Mutating a minibinder against a putative lyase

The target is a putative enzyme related to lactoylglutathione lyase, from Acidobacteriota.

Target sequence: MRDDKAMTDTTYRTVTPYLLVNDADAQLRFLEAAFAGTVRHCSRTPDGRVMHAEVTIGDSLVMLGQCGPEWPARPCALYLWVDDVDATWAQALASGGTEESKPEDKPYGHRNAGVNDANGNTWWIAAPVRESHA

Starting binder sequence: MSATEELVEELLEADDVEEQVRILLRYARRAARAGRYSIAMRLIAYARWLGSDPDLSRAYIRSLREDLLADE

A model of the two together, with the target as the first chain:
Amino acid sequence: MRDDKAMTDTTYRTVTPYLLVNDADAQLRFLEAAFAGTVRHCSRTPDGRVMHAEVTIGDSLVMLGQCGPEWPARPCALYLWVDDVDATWAQALASGGTEESKPEDKPYGHRNAGVNDANGNTWWIAAPVRESHA
Amino acid sequence: MSATEELVEELLEADDVEEQVRILLRYARRAARAGRYSIAMRLIAYARWLGSDPDLSRAYIRSLREDLLADE
């Protein structure tokens, strides 16, 4: 028997990205393969197109859906904090992403790389530069 | 009767697709006010897609029922 108390969906943060894309199935596969995304939910049309999906990447929720006449595709840029920039960037390229920029240590102490997905979203992949004693 | 079965009954009794869309959006507002944002977003998606493809309304209602019952 489920608890009937009012429940807030704590996965939804105050700002939650919504990716409106031309190929929502490709978007799902990319998030799973490149960033270890877990599909929490996927609502589909009777003919199998993704109407609305929810993917968890780390502690964050990303929504996405197939674009349509009244909700056109809107590519965006997202910043992704990871444990290993180089490994994540390489995995994203292997998962169908294309290079935006190679991993590089930035003057502000972060390692940053960029990849574009097949729907035109840019993913900036970052972590603090690993400490090494000099 | 569960809130999901109540919604499905209202949708099946609706006179036309415009009423079905209004019903879906009303339930979406209730869900959002209760903090159930995933449910609210799904109901909005069903309203958009069912409204643009009314000949398939029964198939959409069936999918919606399965979708929401998986969370109950």

All structures and binding effects described here are computed predictions, and none has been measured.

1. Y37H+Y60F+D71S greatly reduces predicted binding relative to the starting binder, the first parent. In that parent, binder Y37 on helix 3 rests against target Y12, and Y60 on helix 4 covers target T45, P46 and M51, while binder D71 has no stable partner. The mutant cannot be placed reliably on the target, so its contacts offer no explanation.

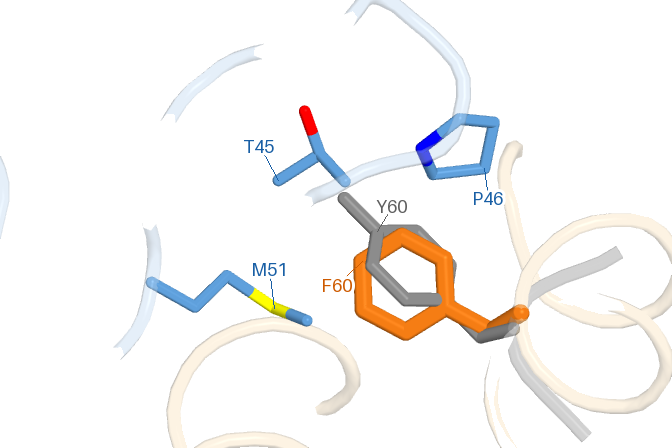
Y60F beside target T45, P46 and M51, with the old side chain gray, the new one orange and target residues blue. Here and below, any dashes link polar atoms that lie close in one sampled model; a bond that most other predictions lack is treated as absent in the text.

2. Y46P+R48K is a much poorer predicted binder. On the parent's helix 3, Y46 lies against target S43 and M51, and R48 against target W71. No dependable binding mode emerges for the mutant. Proline lacks a backbone hydrogen-bond donor and may distort the helix, although the lysine could also contribute.

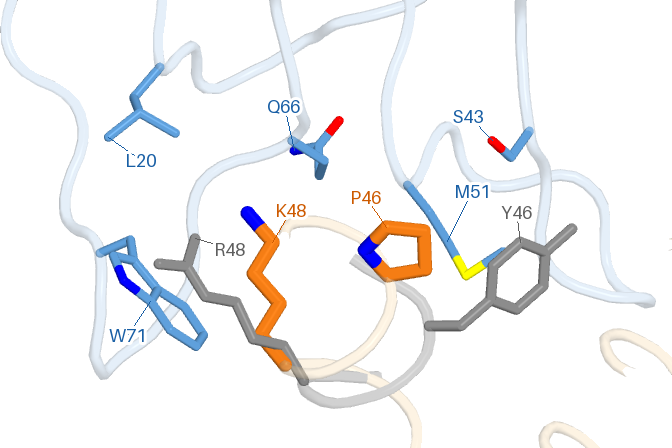
Y46P+R48K with target S43, M51, Q66 and W71.

3. With M41H, predicted binding is reduced. The helix 3 methionine nestles among target Y12, Y18, H52 and M63. Histidine keeps H52 and M63 but loses the tyrosines, and the backbone hydrogen bond between binder G35 and target D9 disappears. This largely aromatic patch seems to prefer a flexible, nonpolar chain to a polar ring.

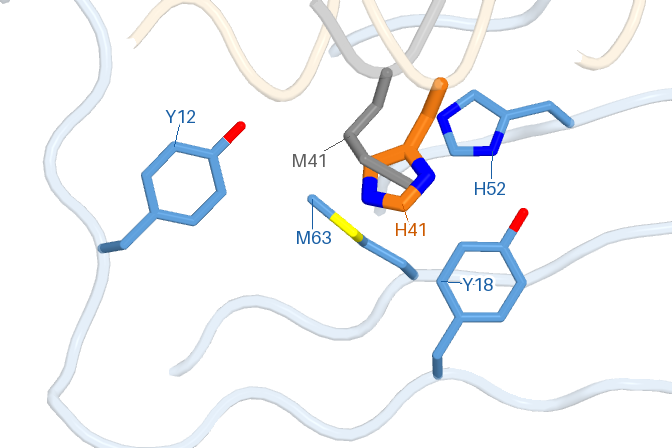
M41H among target Y12, Y18, H52 and M63.

4. L56N+S63V improves predicted binding and becomes the parent. Neither original residue touches the target consistently. Now V63 on helix 4 sits against target P46, which the binder's loop residue N56 only grazes. Binder D71 gains a hydrogen bond to target H41, while binder M41 and Y60 lose some packing. Nonpolar contact between valine and the proline ring is a plausible cause, but neither mutation is tested alone.

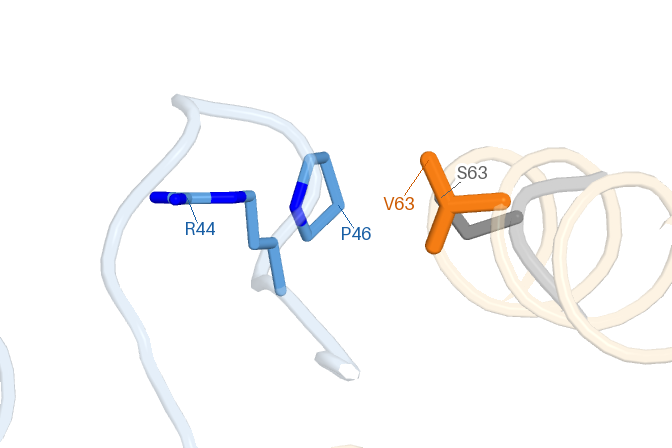
S63V near target R44 and P46.

5. Y37F+A45E+V63A is a poorer predicted binder than the new parent. Binder F37 still meets target Y12, but A63 gives up target P46. Binder E45, on helix 3, presses against target H52 where alanine made only light contact. Lost packing and a partly buried charge may outweigh a new hydrogen bond from binder R42 to target H41.

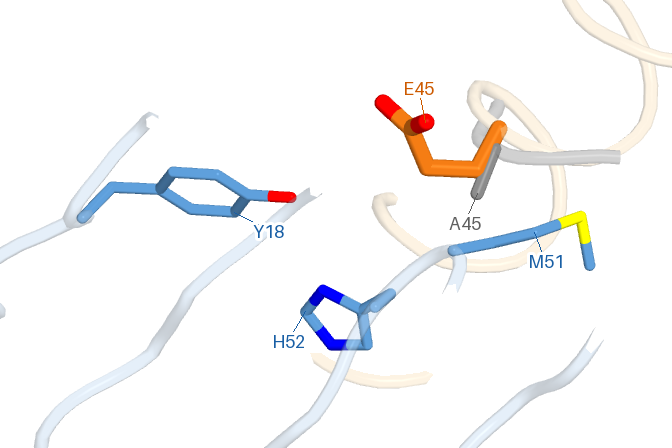
A45E with target Y18, M51 and H52.

6. For G35Y+Y46W+D67L, predicted binding is sharply reduced. Binder W46 retains the tyrosine's partners, and Y35 in the loop finds no lasting contact. On helix 4, leucine cannot replace the hydrogen bond from D67 to target S43, and D71 loses its bond to target H41. The binder shifts, and new contacts, including a salt bridge from its R42 to target E54, apparently fail to compensate.

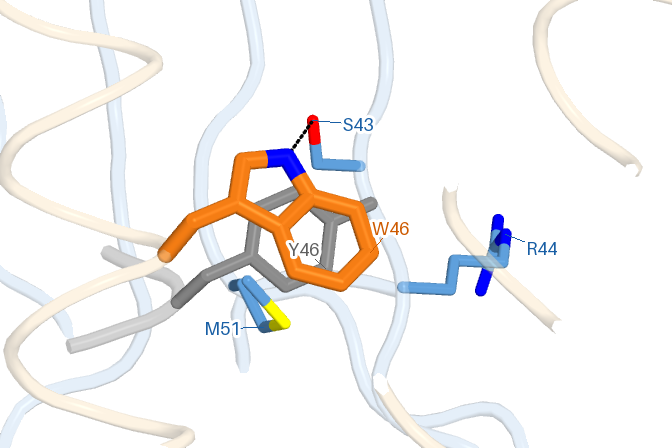
Y46W beside target S43, R44 and M51.

7. D53E leaves predicted binding essentially unchanged and is not kept. The aspartate in this binder loop has no regular partner, whereas glutamate, one carbon longer, forms a salt bridge with target R49. Binder D71 meanwhile loses its hydrogen bond to target H41.

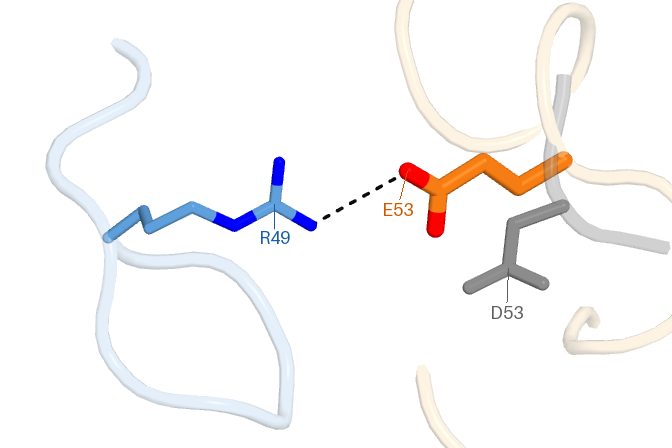
D53E and target R49.

8. Predicted binding of D15E+D53E is also about unchanged, so the parent stays. Binder loop position 15 engages nothing on the target before or after, and E53 again pairs with target R49. No hydrogen bond is lost this time, suggesting that the salt bridge itself adds little in this parent.

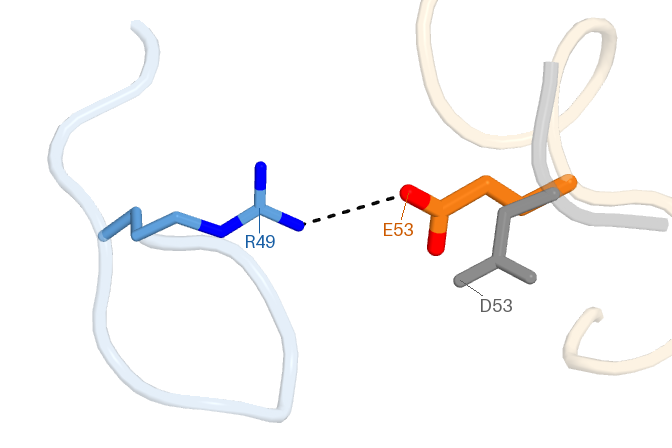
The D53E mutation next to target R49.

9. S38H+A45F makes a far poorer predicted binder. On the parent's helix 3, S38 hydrogen-bonds to target E54 and A45 brushes target M51 and H52. Both small residues become bulky rings, which may keep the helix from seating. The mutant's placement is too uncertain to confirm this.

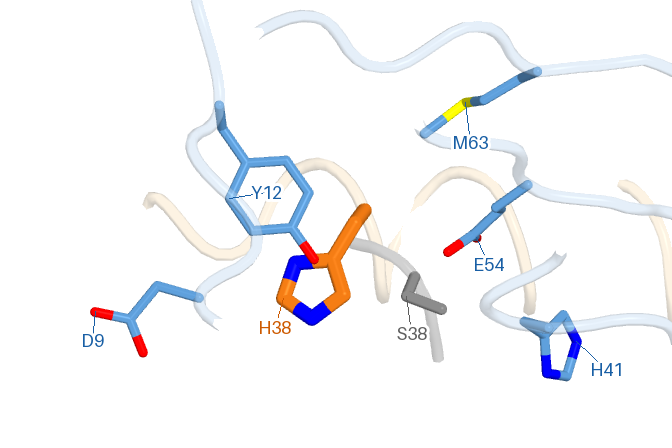
S38H with target Y12, H41 and E54.

10. R36Y+S38D+V63I reduces predicted binding. Binder loop position 36 stays out of contact, and I63 preserves the packing against target P46. Binder D38 meets target T11 and loses serine's bond to target E54, plausibly because the two acids repel. Although binder R42 now pairs with E54, it also approaches the positive target R40, and binder D67 and D71 lose their hydrogen bonds.

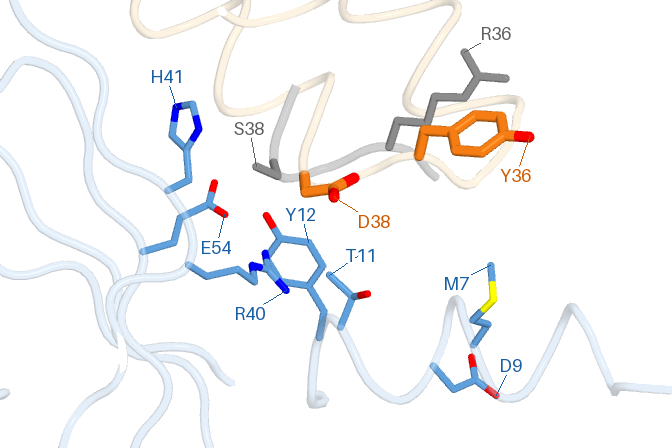
R36Y+S38D with target T11, Y12, R40 and E54.

11. With Y60K+E72A, predicted binding is greatly reduced. The parent's Y60 lies over target T45 and P46, while its terminal E72 has no settled contact. A charged lysine is probably a poor substitute for that broad ring, but the mutant yields no trustworthy complex to inspect.

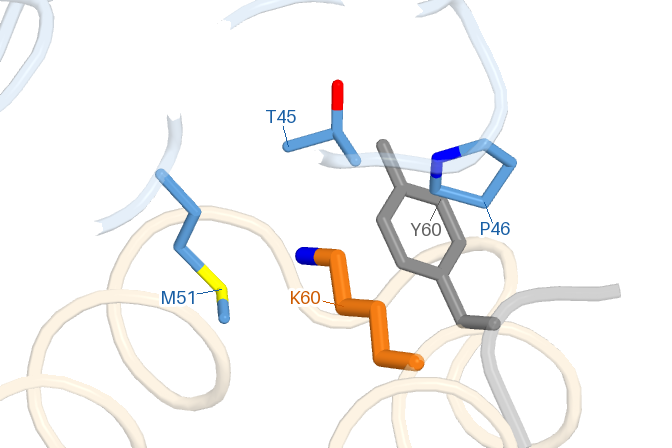
Y60K near target T45, P46 and M51.

12. R36Q+I44R+S52A is a better predicted binder, and all three mutations pass into the new parent. Binder position 36 is in a loop, and 44 and 52 are on helix 3. None holds a persistent target contact before or after, so the contacts do not explain the gain. Alanine favors helices more than serine does, making an effect on the binder's own fold one possibility.

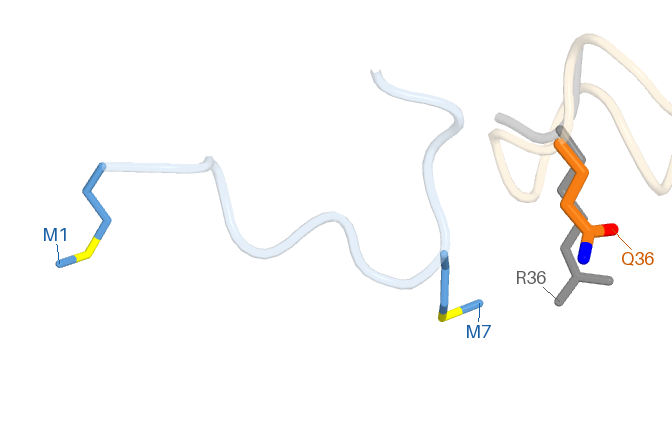
R36Q with target M1 and M7.

13. Y37H+R48M strongly reduces predicted binding. Binder H37 still touches target Y12, and M48 still touches target W71. Methionine, however, cannot donate the hydrogen bond that arginine makes to the backbone of target Q66. That loss may matter, as may the smaller ring at position 37, which mutant 1 also carries.

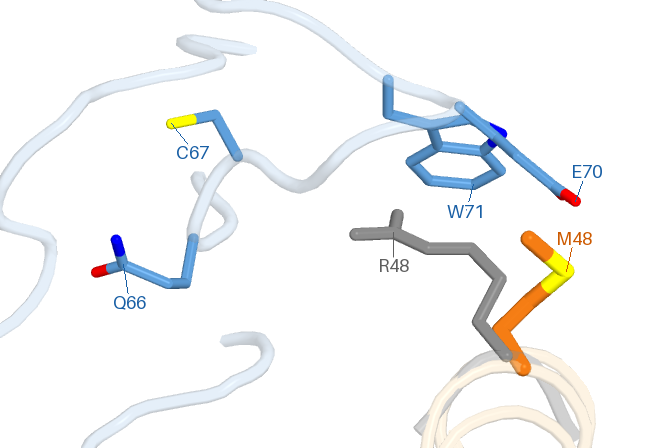
R48M beside target Q66, C67, E70 and W71.

14. A34E+M41F+Y60L gives a much poorer predicted binder. E34 on helix 2 loses a glancing contact with target T8. Binder F41 trades target Y18 for H52, L60 trades target T45 for M51, and binder Y46 leaves target S43. Contacts gained elsewhere do not rescue the mutant, which suggests that side-chain shape matters here as well as hydrophobicity.

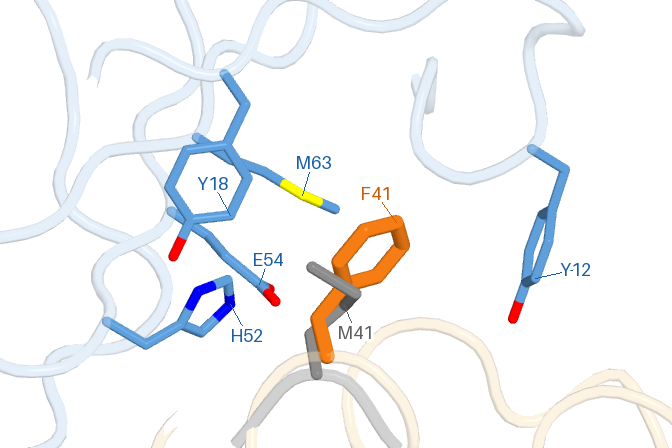
M41F among target Y12, Y18, H52 and M63.

15. After G35Q, predicted binding is effectively unchanged, and glycine is retained. Glutamine in this binder loop adds a hydrogen bond to target T8 and preserves the backbone bond to target D9. The added bond may do little more than replace bonds to water.

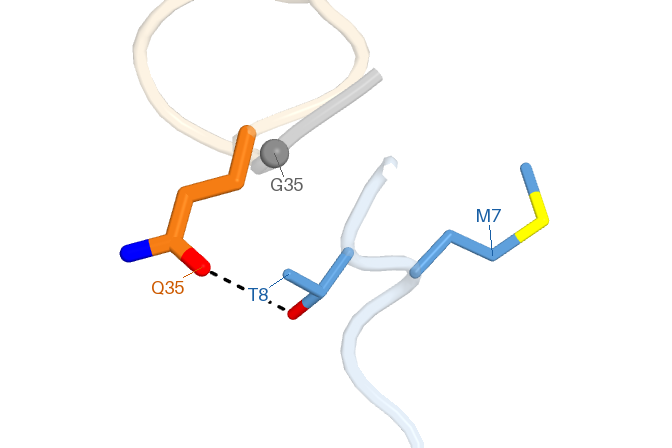
G35Q near target M7 and T8.

16. Predicted binding is greatly reduced by S38D+Y60T. Binder D38 gains a hydrogen bond to target Y12 and a salt bridge to target R40, but puts negative charge beside target E54, serine's former partner. The short binder T60 leaves target T45 and scarcely reaches P46, and the binder moves on the target. Repulsion and lost aromatic packing may both contribute.

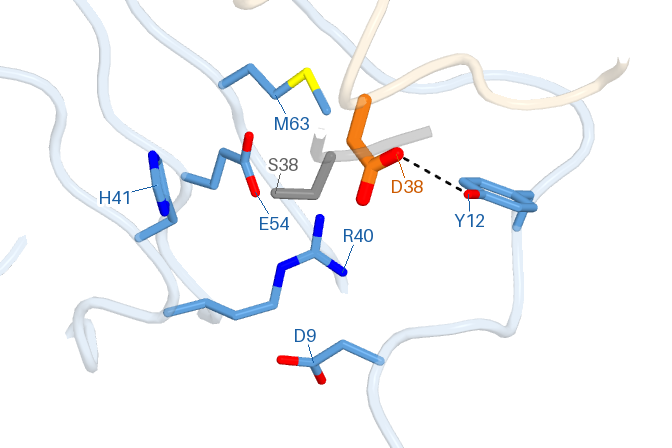
S38D with target Y12, R40 and E54.

17. D53E, now in the parent carrying R36Q+I44R+S52A, improves predicted binding and is kept. Glutamate again reaches target R49 where aspartate has no partner. This time binder W49 also gains packing against target R49 and W71, and binder A45 against target M51. Since the salt bridge brings no clear benefit in mutants 7 and 8, its value seems to depend on the surrounding sequence and packing.

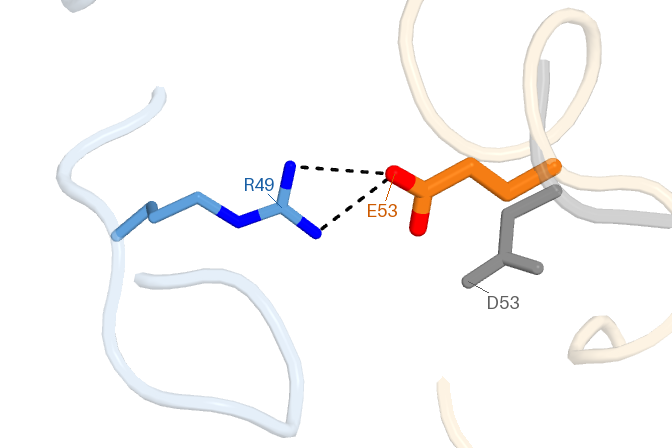
D53E beside target R49.

18. A45S+Y60R is a far poorer predicted binder. In the parent, A45 and Y60 both lean on target M51, and Y60 also covers target T45 and P46. A hydroxyl and a charged group probably suit this mostly nonpolar surface badly, though no reliable arrangement of the mutant complex is available to show it.

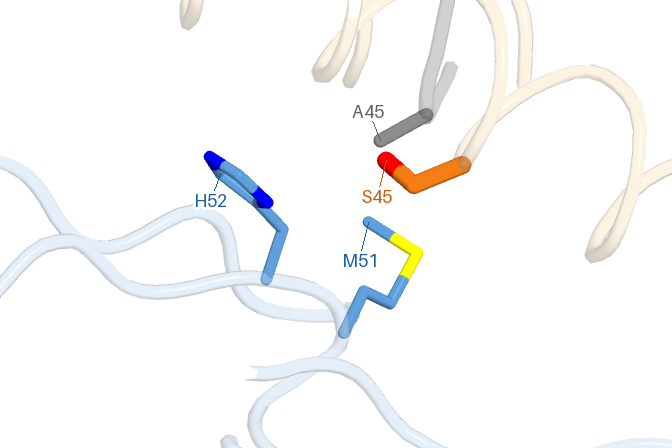
A45S with target M51 and H52.

19. Y37D reduces predicted binding. The binder's tyrosine spans target T8, D9 and Y12. Aspartate keeps Y12 and makes a hydrogen bond to D9 involving the backbone, but binder G35 loses its own bond to D9, and binder A52 loses contact with target W71. The large ring appears to help hold this target loop against the binder.

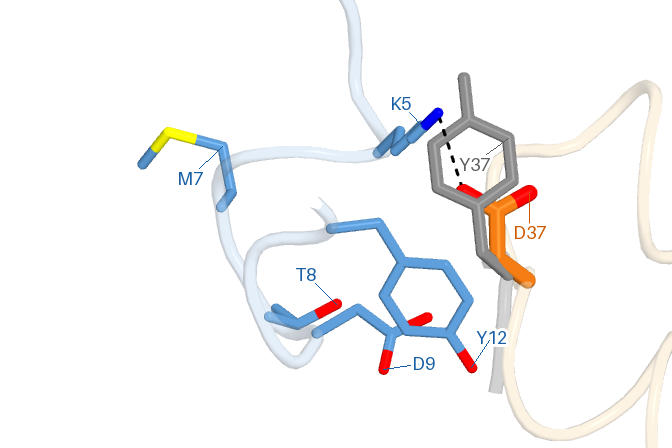
Y37D near target T8, D9 and Y12.

The best design is mutant 17, which carries R36Q+I44R+S52A+D53E+L56N+S63V. It is a far better predicted binder than the start, and its interface is modelled with confidence.

Final binder sequence: MSATEELVEELLEADDVEEQVRILLRYARRAARAGQYSIAMRLRAYARWLGAEPDNSRAYIRVLREDLLADE

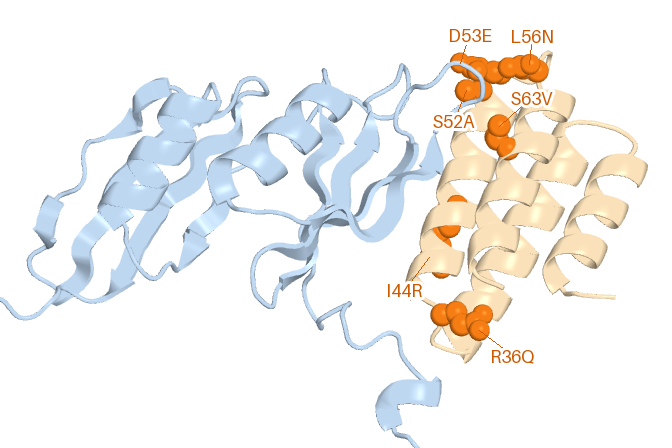
The final complex, with the target pale blue, the binder pale orange and side chains that differ from the start as orange spheres.

The predictions favor a binder that presents aromatic and nonpolar side chains from helices 3 and 4. Single mutations support a large ring at binder 37, against target Y12 and its loop, and a flexible methionine at 41, among target Y12, Y18, H52 and M63. Combined mutations suggest keeping a small alanine at 45, tyrosine at 60 and valine at 63, facing target M51, T45 and P46. Binder Y46, R48 and W49 extend the packing across target S43, M51 and W71, although W49 is never varied.

Around this core, the favored polar pairs are binder S38 with target E54, binder R42 with target H41, and binder D67 with target H41 and S43. Glutamate at binder 53 reaches target R49, but helps only in the later parent. The predictions argue against aspartate at 37 and histidine at 41. Less directly, because these mutations come in combinations, they disfavor acid or bulk at 38, larger or polar residues at 45, proline within helix 3, and every tested replacement of Y60.